# A Two-Helix Minibinder on a Toxin-Binding Domain: Reading an Interface Through Its Mutations

## The surface being covered

The target is the antitoxin Xre/MbcA/ParS-like toxin-binding domain-containing protein from Deinococcus sp. LM3, possibly only one domain of it. The binder, a minibinder of 65 residues, covers a surface built mostly from target helices, with one short loop at its edge. Much of this surface is nonpolar, but charged side chains sit among the greasy ones.

Target sequence: MHMPATAIRSTIRVNVLQASARINPGLIETVPVVVRMLDTHGISRVHQSILLGLSVGAVARSLKGQLPRRLNQDQITRLSLAANVHVHLHRLYSEHAASQWMTRSSQRHPFLGLSPLAYALERGIPGLVTIYEMLLSDMTDYPTTTLAEREAGERFTLVIRADLDRLTRSVEGSG

Starting binder sequence: KKKKKKKKEEEEEEEIEEILEFLDDMTLKLFKKLKKSGIYNKDEVALAFLVNLLDFRYKYLSIKQ

The two are predicted to dock like this:
């Protein structure tokens, strides 16, 4: 019974990285959205390319409406992680603090002097997952009050919360 | 060496995969419903889709334990 929650969540992390092929063809429209989000965090095109598993040219072309024809499962996972990190940062911090968080050096474990961005660039998807889980934990333990500039995050949060509640009831079969 | 355990693991993996596929289908339907509603702009709908894709899977797997 006393399996550590960390060990169980590590198993879940592996499974989460394998997004279903069912959703693949419909996701190309999300690329420019995520690219614009990463822009707000001061992340360069080269770093966006590495984080998303897209060529620098594909990243740049997405902003011009020239979308890739397909995304592989690795790219879908990276897009979803990036979006989650963005939303959770804006729930935890002011717009300014959220925009600085990825690029500022952090002594917090596991960054230990690296920026969260540098950590994610080095480790790829596992690094993004670590950041995602860290932000989830921060919101669960003692969520900070976000400032007024989080209105966009509030809309996304409201959508996520309402839809998650409905989906959870549907999966359990009792609603 | 572990024929029964391998079979049990295969059955559990199949159940989890089916549920994850169901969750992905529901997320896609939700994305389409939100898009048609007109309540949220295109970027908000795309973001909601990407966030729910991961969070639904992660929440389900955490709750199952």
């Amino acid at each position: 019974m006393h399996m550590p929650a960390t060990a169980i969540r590590s198993t879940i992390r592996v499974n989460v990285l394998q997004a279903s092929a069912r959703i693949n063809p419909g996701l190309i429209e999300t690329v420019p959205v995520v690219v614009r989000m990463l822009d707000t965090h001061g992340i360069s095109r080269v770093h966006q390319s590495i984080l998303l598993g897209l060529s620098v040219g594909a990243v740049a072309r997405s902003l011009k409406g020239q979308l890739p024809r397909r995304l592989n499962q690795d790219q879908i996972t990276r897009l979803s992680l990036a979006a989650n990190v963005h939303v959770h940062l804006h729930r935890l911090y002011s717009e300014h603090a959220a925009s600085q968080w990825m690029t500022r050096s952090s002594q917090r474990h596991p960054f230990l002097g690296l920026s969260p961005l540098a950590y994610a660039l080095e480790r790829g998807i596992p690094g993004l997952v670590t950041i995602y889980e860290m932000l989830l934990s921060d919101m669960t333990d003692y969520p900070t009050t976000t400032l007024a500039e989080r209105e966009a995050g509030e809309r996304f949060t409201l959508v996520i919360r309402a839809d998650l509640d409905r989906l959870t009831r549907s999966v359990e079969g009792s609603g | 060496k572990k024929k029964k355990k391998k079979k049990k693991e295969e059955e559990e993996e199949e159940e989890i995969e089916e549920i994850l596929e169901f969750l992905d289908d529901m997320t896609l339907k939700l994305f389409k419903k939100l898009k048609k509603s007109g309540i949220y702009n295109k970027d908000e709908v795309a973001l909601a889709f990407l966030v729910n894709l991961l969070d639904f899977r992660y929440k389900y797997l955490s709750i199952k334990q």

On the target, Ile23, Leu27, Val33, Met37, Leu79, Ala83 and Val87 offer nonpolar contacts, Arg22, Glu29 and Arg36 offer charge, and the loop from Leu17 to Ser20 exposes backbone. Phe156, Ile160 and Leu164 form a further nonpolar stretch, and Tyr132 and Glu133 lie close to the end of the binder's second helix. The binder meets all this with two helices joined by a short loop. Every structure and every binding outcome described here is computed, plausible perhaps, but not measured.

Each candidate below carries several mutations at once and is compared with the baseline, the best design up to that point. The starting design is the first baseline.

## The charged rim and the Thr30–Val33 patch

Candidate 1 combines Asp25Lys, Lys35Met, Asp43Ala and Ala46Glu. Its predicted classification is affinity-reducing, and the baseline stays as it was. In the baseline, binder Asp25 forms a salt bridge with target Arg22, Lys35 pairs with Glu29, and Asp43 pairs with Arg36 while packing on Val33. Ala46 rests on Thr30 and Val33. With the mutations, the model cannot place the binder with confidence. A likely reason is charge: three ion pairs lose their binder partner, and Lys25 would bring a positive charge towards Arg22.

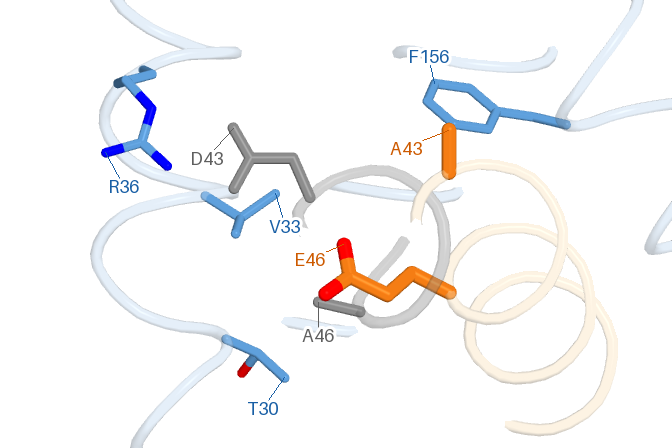
Asp43Ala and Ala46Glu laid onto the earlier design's pose, with the old side chains in gray, the new ones in orange, and target residues Thr30, Val33, Arg36 and Phe156 in blue. Here and below, any dashes link polar atoms that lie close in one sampled model; the description keeps to bonds found in a majority of the models.

Candidate 2 carries Met26Phe, Lys42Ile, Leu54Glu and Phe56Val. Following these mutations, the binder is predicted to bind the target more weakly, so the baseline is kept. Leu54, on helix 2, packs on target Ser80, Leu81, Asn84 and Tyr132, and Phe56 packs on Leu164. Met26 only grazes Leu167, and Lys42 has no lasting contact. The modelled position of the variant is uncertain. Glu54 probably hurts by placing a charge where a nonpolar side chain was packed, though the other mutations may share the blame.

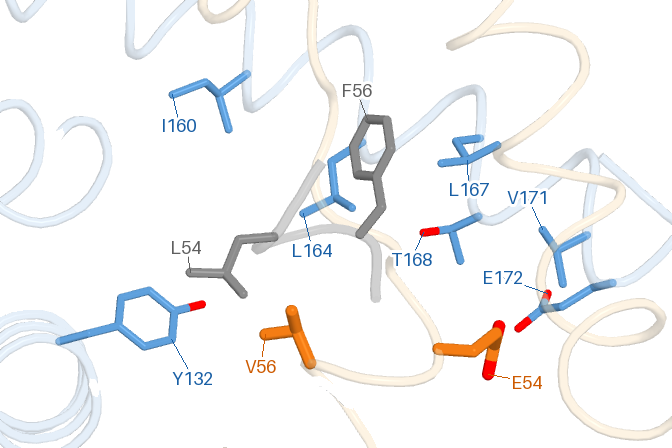
Leu54Glu and Phe56Val laid onto the earlier design's pose, near target residues Tyr132, Ile160, Leu164 and Leu167.

Candidate 3 introduces Glu44Leu, Ala46Glu, Phe49Gln and Asp55Glu. With them in place, the target is predicted to be engaged worse than by the baseline, which remains unchanged. Phe49 packs on target Ile23 and Leu27, Ala46 on Thr30 and Val33, and Glu44 on Phe156, while Asp55 touches nothing steadily. None of the replacements can be assigned reliable contacts. Polar Gln49 and charged Glu46 are plausibly poor substitutes on these largely nonpolar neighbors.

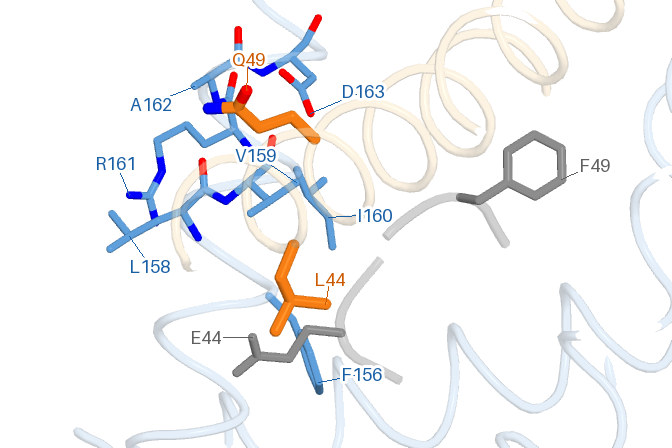
Phe49Gln and Glu44Leu laid onto the earlier design's pose, with target residues Phe156, Val159, Ile160 and Asp163 among those drawn.

## The Gly26 turn, the Ser20 backbone and the Asn84 face

Candidate 4 brings together Leu23Phe, Leu28Tyr, Ala48Thr and Leu61Gly. For this variant, the predicted binding affinity improves by a large margin, and all four mutations are carried forward into a new baseline. Leu28 had packed on target Ile23. Tyr28 keeps that contact, adds Gly26, and forms a hydrogen bond from its side chain to the Gly26 backbone. Phe23 gains no steady contact, Thr48 just grazes Phe156, and Gly61 gives up packing on Ile12 for a faint touch on Val16. The pose also shifts: Leu47 now reaches Val33 and Phe49 reaches Thr30, while Leu50 leaves Ser80. Tyrosine's ring and polar group offer a reasonable explanation, but no variant isolates it from the other three changes.

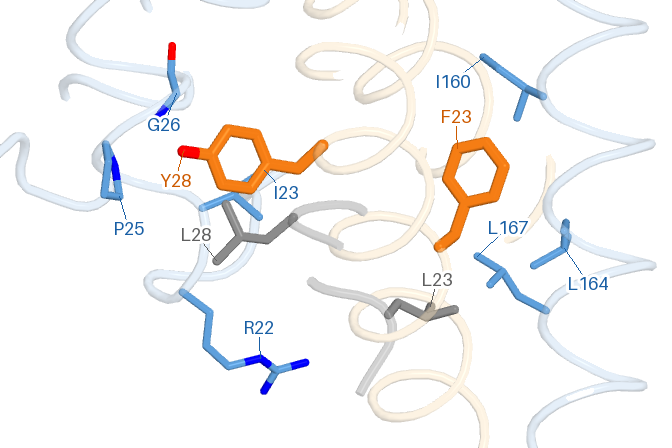
Leu28Tyr and Leu23Phe near target residues Ile23, Pro25, Gly26 and Ile160.

Candidate 5 contains Asp24Glu, Phe31Leu, Lys33Met and Leu47Lys. With these introduced into the binder, binding to the target is predicted to weaken greatly, and the baseline stands. Asp24 uses its side chain to hydrogen-bond the backbone of target Ser20 and also packs on Ser20 and Ile23. Phe31 packs on Gly26, Leu47 sits against Val33, Met37 and Val87, and Lys33 lacks a steady contact. After the changes, no trustworthy arrangement emerges. Lys47 would put a positive charge among three nonpolar target side chains, which probably contributes.

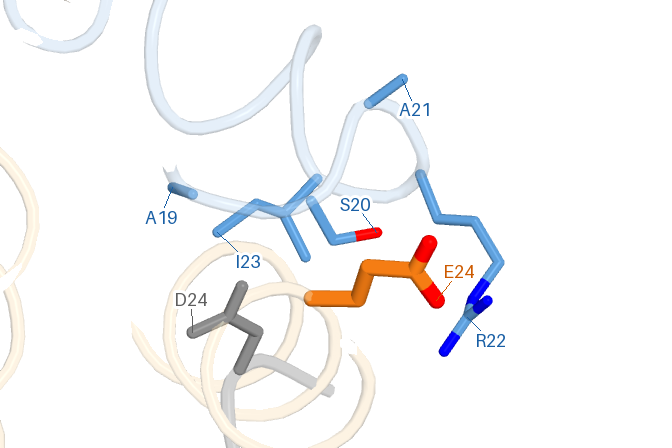
Asp24Glu laid onto the earlier design's pose, near target residues Ala19, Ser20, Arg22 and Ile23.

Candidate 6 makes the mutations Phe22His, Thr48Trp, Val51Ser and Leu54Gly. For this variant, the interface with the target is predicted to bind worse, and the baseline holds. Here the pose can be read. Trp48 packs on target Phe156 and Ile160, where Thr48 merely grazed Phe156, and His22 lightly touches Val171. Ser51 hydrogen-bonds Asn84 but gives up packing on Val87, and Gly54 loses nearly all of Leu54's contacts with Leu17, Ser80, Leu81, Asn84 and Tyr132. Leu47 gains Ala83 but leaves Met37 and Val87, and the backbone hydrogen bond from Leu50 to Asn84 disappears. The new tryptophan contacts apparently do not repay the lost nonpolar packing.

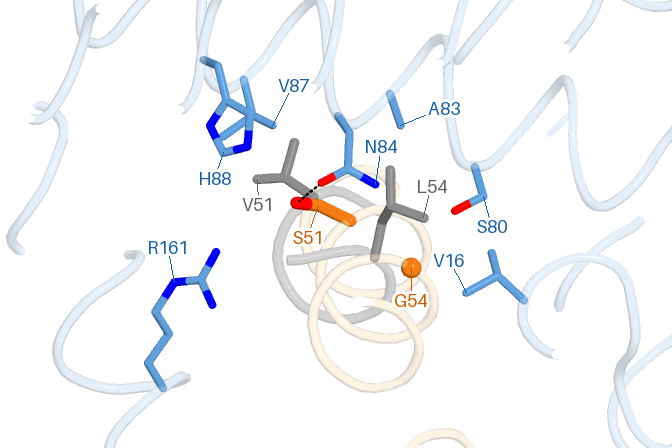
Leu54Gly and Val51Ser near target residues Ser80, Ala83, Asn84 and Val87.

## Helix 1 over Gly26, helix 2 over Val87

Candidate 7 carries Phe23Trp, Thr27Phe, Tyr28Gln and Leu30Arg. Its predicted classification is strongly affinity-reducing, so the baseline is retained. Tyr28 packs on target Ile23 and Gly26 and hydrogen-bonds the Gly26 backbone. Leu30 lightly touches Ile160 and Asp163, whereas Phe23 and Thr27 make no steady contact. The variant's placement is unreliable. Glutamine is polar like tyrosine but has no aromatic ring to pack with, a possible part of the loss.

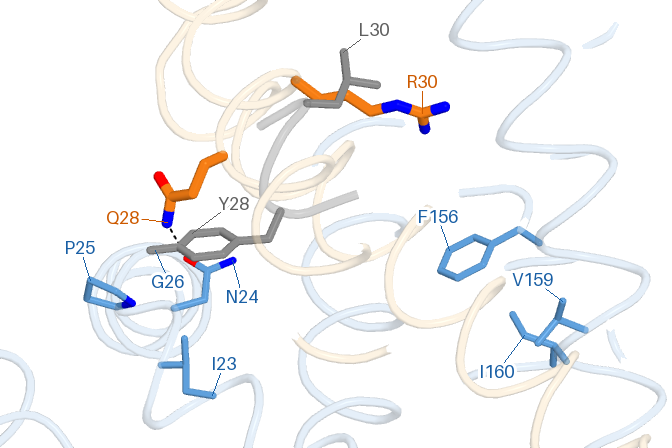
Leu30Arg and Tyr28Gln, with target residues Ile23, Gly26, Phe156 and Ile160 among those drawn.

Candidate 8 combines Leu47Arg, Asp55Arg, Arg57Asn and Tyr58Val. Following these changes, the binder is predicted to bind the target far more weakly, and the baseline does not move. Leu47 packs on target Val33, Met37 and Val87. Asp55 hydrogen-bonds Tyr132, and Arg57 reaches the backbone of Val16 and Gln18 while packing on the loop. Tyr58 packs on Leu17, Tyr132, Glu133 and Leu136 and hydrogen-bonds Glu133. The model settles on no dependable contacts for the replacements. As with Lys47, a charged Arg47 is probably unwelcome among nonpolar neighbors, though three other contact positions change too.

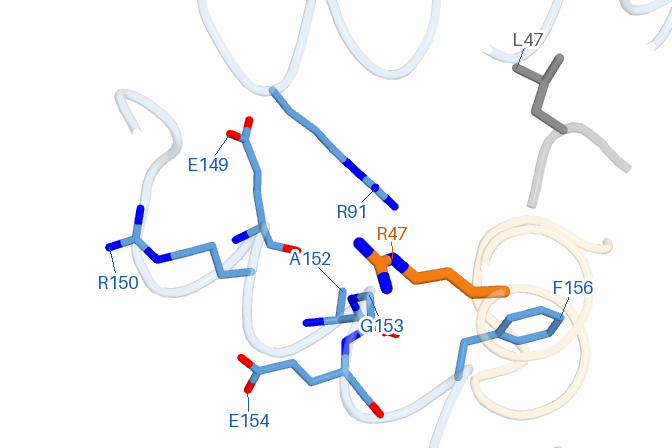
Leu47Arg laid onto the earlier design's pose, with target residues Arg91, Glu149, Glu154 and Phe156 among those drawn.

Candidate 9 introduces Phe22Leu, Leu34Met, Asp43Phe and Leu53Tyr. With these in place, the target is predicted to be engaged much worse than by the baseline, which is kept. Asp43 pairs with target Arg36 and packs on Val33, and Leu53 packs on Ile23. Phe22 and Leu34 have no steady target contact. The variant yields no clear binding arrangement. Phe43 cannot form the salt bridge, which may explain some of the decline.

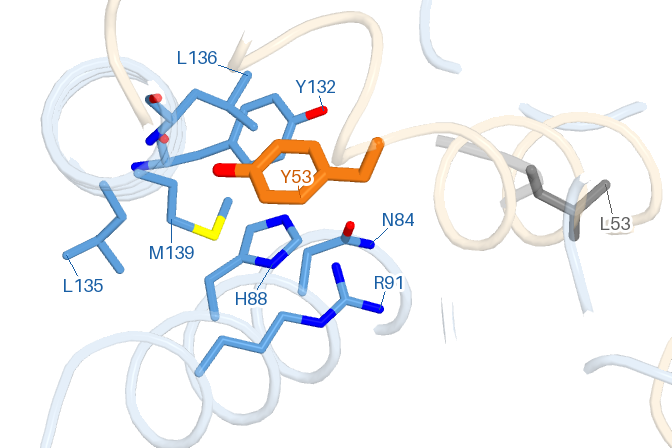
Leu53Tyr laid onto the earlier design's pose, with target residues Asn84, His88, Tyr132 and Leu136 among those drawn.

## The nonpolar core and its neighbors

Candidate 10 contains Leu20Gln, Lys29Arg, Leu30Ile and Leu47Ala. For this variant, the predicted binding affinity declines sharply, and the baseline remains. Leu47 again loses its place against target Val33, Met37 and Val87, this time to a smaller residue. Leu20 only brushes Val16, Leu30 only brushes Ile160 and Asp163, and Lys29 has no steady contact. The new pose is too uncertain to interpret. Alanine is nonpolar but offers less surface for packing, so size may matter at position 47 as well as charge.

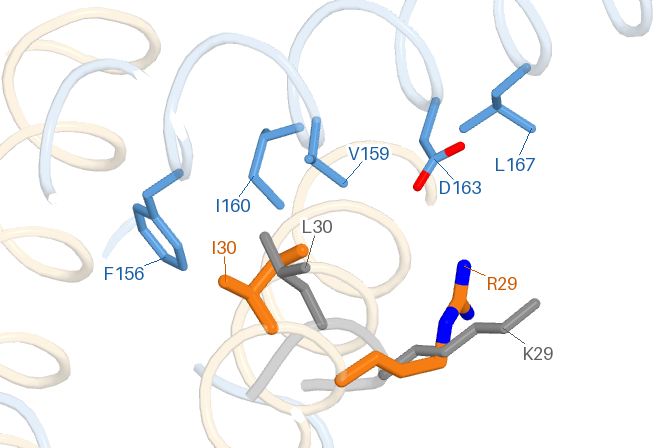
Leu30Ile and Lys29Arg near target residues Phe156, Val159, Ile160 and Asp163.

Candidate 11 makes the mutations Met26Tyr, Ala46Lys, Thr48Trp and Phe49Met. With these introduced, binding to the target is predicted to weaken greatly, leaving the baseline in place. Ala46 packs on target Thr30 and Val33, Phe49 on Ile23, Gly26, Leu27 and Thr30, and Met26 on Leu167, while Thr48 grazes Phe156. No replacement contact can be trusted. Lys46 may be costly because it brings bulk and charge to a spot held by a small nonpolar residue.

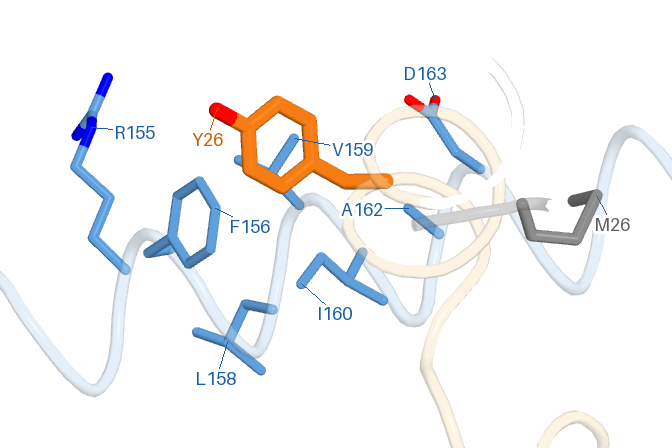
Met26Tyr laid onto the earlier design's pose, with target residues Phe156, Val159, Ile160 and Asp163 among those drawn.

Candidate 12 carries Lys35Ala, Val51Ile, Leu53Val and Arg57Phe. For this variant, the interface with the target is predicted to bind far worse, and the baseline is unchanged. Lys35 pairs with target Glu29, Val51 packs on Asn84 and Val87, and Leu53 packs on Ile23. Arg57 hydrogen-bonds the backbone of Val16 and Gln18 and packs on Leu17, Gln18 and Ala19. The altered binder cannot be positioned confidently. Ala35 has no charge with which to answer Glu29, one probable loss among several changes.

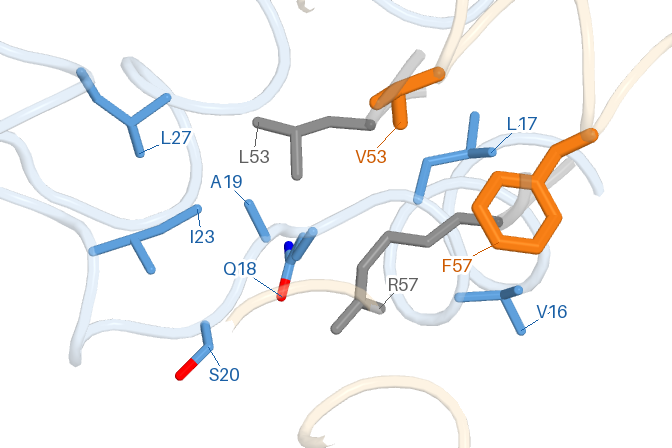
Arg57Phe and Leu53Val laid onto the earlier design's pose, near target residues Leu17, Gln18, Ala19 and Ile23.

## The Leu17–Ser20 loop

Candidate 13 combines Phe22Lys, Thr27Asn, Lys33Glu and Arg57His. Its predicted classification is affinity-enhancing, by a clear margin, and the four mutations enter a new baseline. Positions 22, 27 and 33 have no steady target contact before or after. His57 keeps packing on target Leu17 but drops the backbone hydrogen bonds and the packing on Gln18 and Ala19. As the pose shifts, Leu47 gains Ala83, Leu50 gains Ser80 and Leu53 gains Leu17. In exchange, Tyr28 loses its hydrogen bond to Gly26, Phe49 leaves Thr30, and Leu50 loses its backbone hydrogen bond to Asn84. These mixed gains and losses do not clearly explain the improvement.

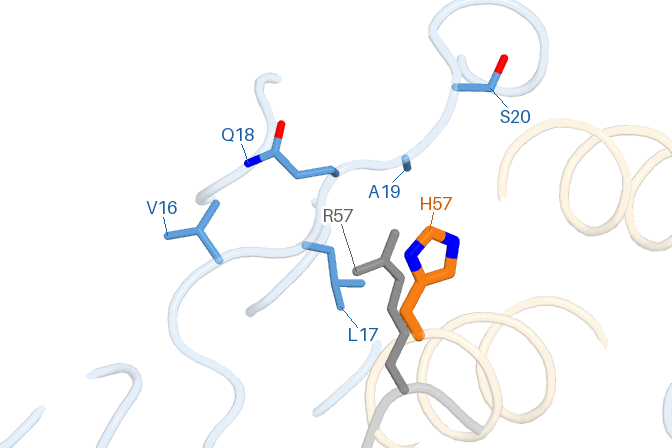
Arg57His near target residues Val16, Leu17, Gln18, Ala19 and Ser20.

Candidate 14 introduces Glu15Asp, Ala46Thr, His57Arg and Ser62Gly. Following these mutations, the binder is predicted to bind the target more weakly, and the baseline stays. Asp15 packs on target Leu167 instead of Val171, Thr46 keeps Ala46's contacts with Thr30 and Val33, and position 62 remains without a steady contact. Arg57 skims the loop from Val16 to Ser20, where His57 packed on Leu17. Elsewhere, Phe49 gains Thr30 and Tyr58 gains Leu136, but Phe31 and Phe49 leave Gly26 and Leu50 leaves Leu79. The lost packing may contribute, but no single mutation can be held responsible.

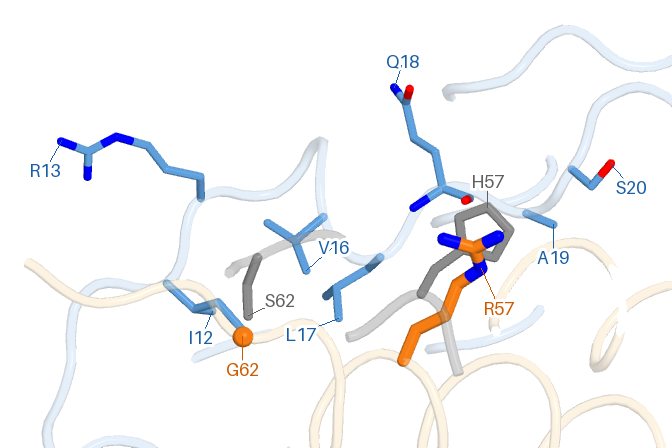
His57Arg and Ser62Gly, with target residues Ile12, Leu17, Gln18 and Ser20 among those drawn.

## Polar anchors at both ends

Candidate 15 contains Asp24Phe, Asp25Val, Tyr58Leu and Ser62Leu. With these in place, the target is predicted to be engaged far worse than by the baseline, which is retained. Asp24 hydrogen-bonds the backbone of target Ser20, Asp25 pairs with Arg22, and Tyr58 hydrogen-bonds Glu133 while packing on Ile12, Tyr132 and Glu133. Ser62 contributes no steady contact. The modelled complex loses its definition. The nonpolar side chains at 24, 25 and 58 cannot replace these polar interactions, a likely source of the loss.

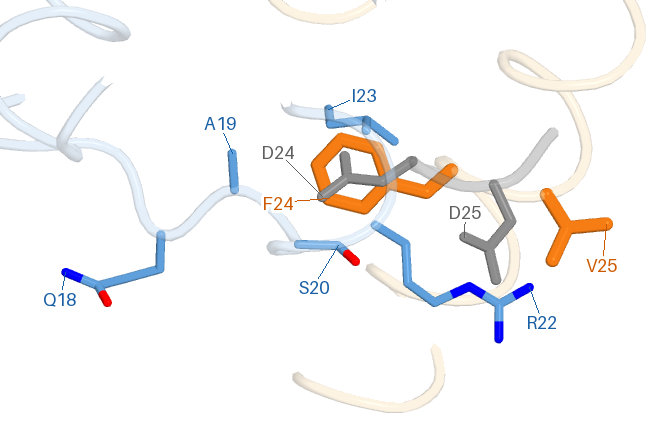
Asp24Phe and Asp25Val laid onto the earlier design's pose, near target residues Ala19, Ser20, Arg22 and Ile23.

Candidate 16 makes the mutations Phe23Met, Asp55Pro, Lys59Arg and Tyr60Arg. For this variant, the predicted binding affinity declines greatly, and the baseline is kept. Phe23 packs on target Ile160, Asp55 hydrogen-bonds Tyr132, Tyr60 grazes Thr168, and Lys59 has no steady contact. The result cannot be placed reliably. Pro55 falls within helix 2, and proline generally disrupts helices, so the binder's own shape may suffer along with the hydrogen bond.

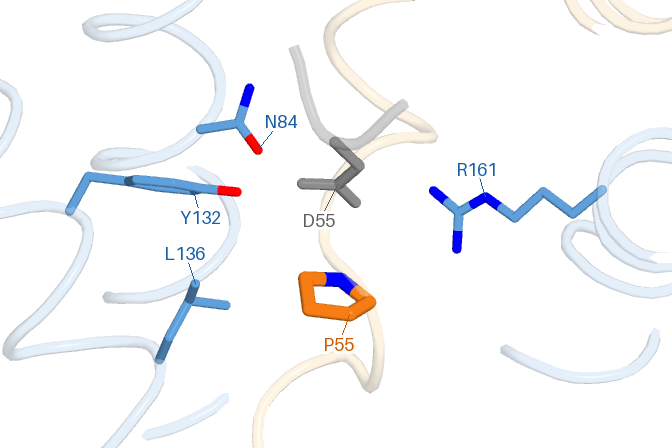
Asp55Pro laid onto the earlier design's pose, near target residues Asn84, Tyr132, Leu136 and Arg161.

## The Leu79–Ala83 contact and the Phe156 side

Candidate 17 carries Glu33Ser, Leu50Gln, Phe56Leu and Ile63Lys. With these introduced, binding to the target is predicted to weaken by a large margin, and the baseline persists. Leu50 packs on target Thr30, Leu79, Ser80 and Ala83, and Phe56 packs on Leu164. Glu33 and Ile63 make no steady contact. The interface can no longer be drawn with assurance. Gln50 is more polar than leucine and probably suits this packed position less well.

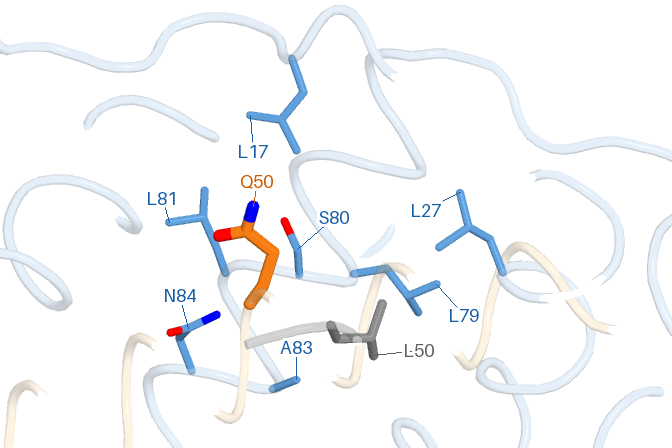
Leu50Gln laid onto the earlier design's pose, with target residues Leu27, Leu79, Ser80 and Ala83 among those drawn.

Candidate 18 combines Asp25Ser, Leu30Glu, Phe31Gln and Phe49Leu. For this variant, the interface with the target is predicted to bind far worse, and the baseline is not replaced. Asp25 pairs with target Arg22, Leu30 packs on Phe156, Phe31 on Gly26 and Glu29, and Phe49 on Ile23, Gly26 and Leu27. The variant has no settled pose. Ser25 cannot maintain the salt bridge, and that loss may add to those at the three packing positions.

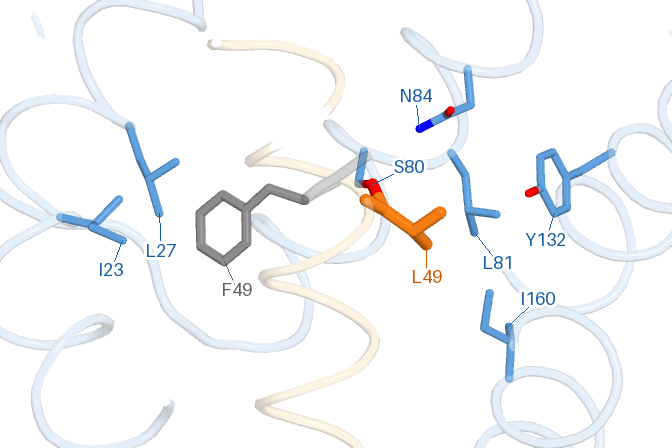
Phe49Leu, with target residues Ile23, Leu27, Leu81 and Ile160 among those drawn.

## The final design

The overall best is candidate 13, which is predicted to bind far better than the starting design and has a confidently modelled interface. It retains the mutations from candidates 4 and 13.

Final binder sequence: KKKKKKKKEEEEEEEIEEILEKFDDMNYKLFKELKKSGIYNKDEVALTFLVNLLDFHYKYGSIKQ

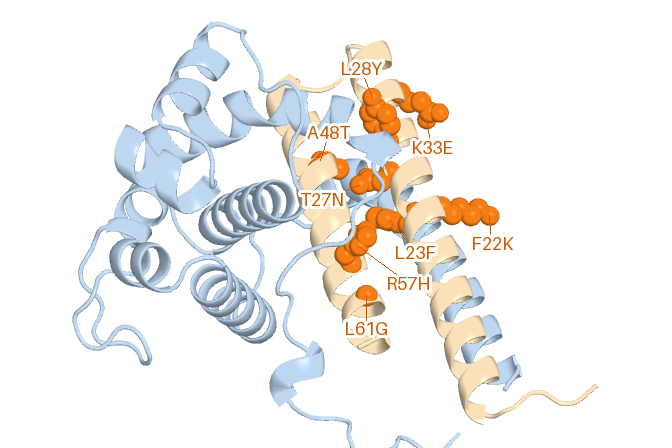
The whole final complex, with the target in pale blue, the binder in pale orange, and the side chains that differ from the start as orange spheres.

## What this target wants from a binder

The predictions favor a nonpolar core on helix 2. Leu47, Leu50 and Leu54 cover the target surface from Val33 to Val87 and on to Tyr132, and every candidate that changes one of them is predicted to bind worse. Lysine, arginine and alanine all accompany losses at 47, glutamine at 50, and glutamate and glycine at 54. Phe49 fits the same picture over Ile23 and Leu27, with glutamine, methionine and leucine all appearing in weaker candidates. Position 46 seems to suit a small side chain. Glutamate and lysine look especially risky there, while the evidence against threonine is thinner, since it keeps the same contacts.

Around this core, the predictions favor matched charge: acids at 25 and 43 for target Arg22 and Arg36, and a lysine at 35 for Glu29. They also favor polar groups that reach particular partners, with Asp24 for the Ser20 backbone, Asp55 for Tyr132, and Tyr58 for Glu133 and its neighbors. Tyr28 looks useful for packing on Ile23 and Gly26, but its hydrogen bond is absent from the best design and so may not be essential.

At 57, histidine belongs to the best design, although arginine served in the earlier baseline. Removing nonpolar packing, placing unpaired charge in the core, and breaking helix 2 with proline all look unwise. Because the mutations were always made in groups, these remain preferences for each position, not proven individual effects.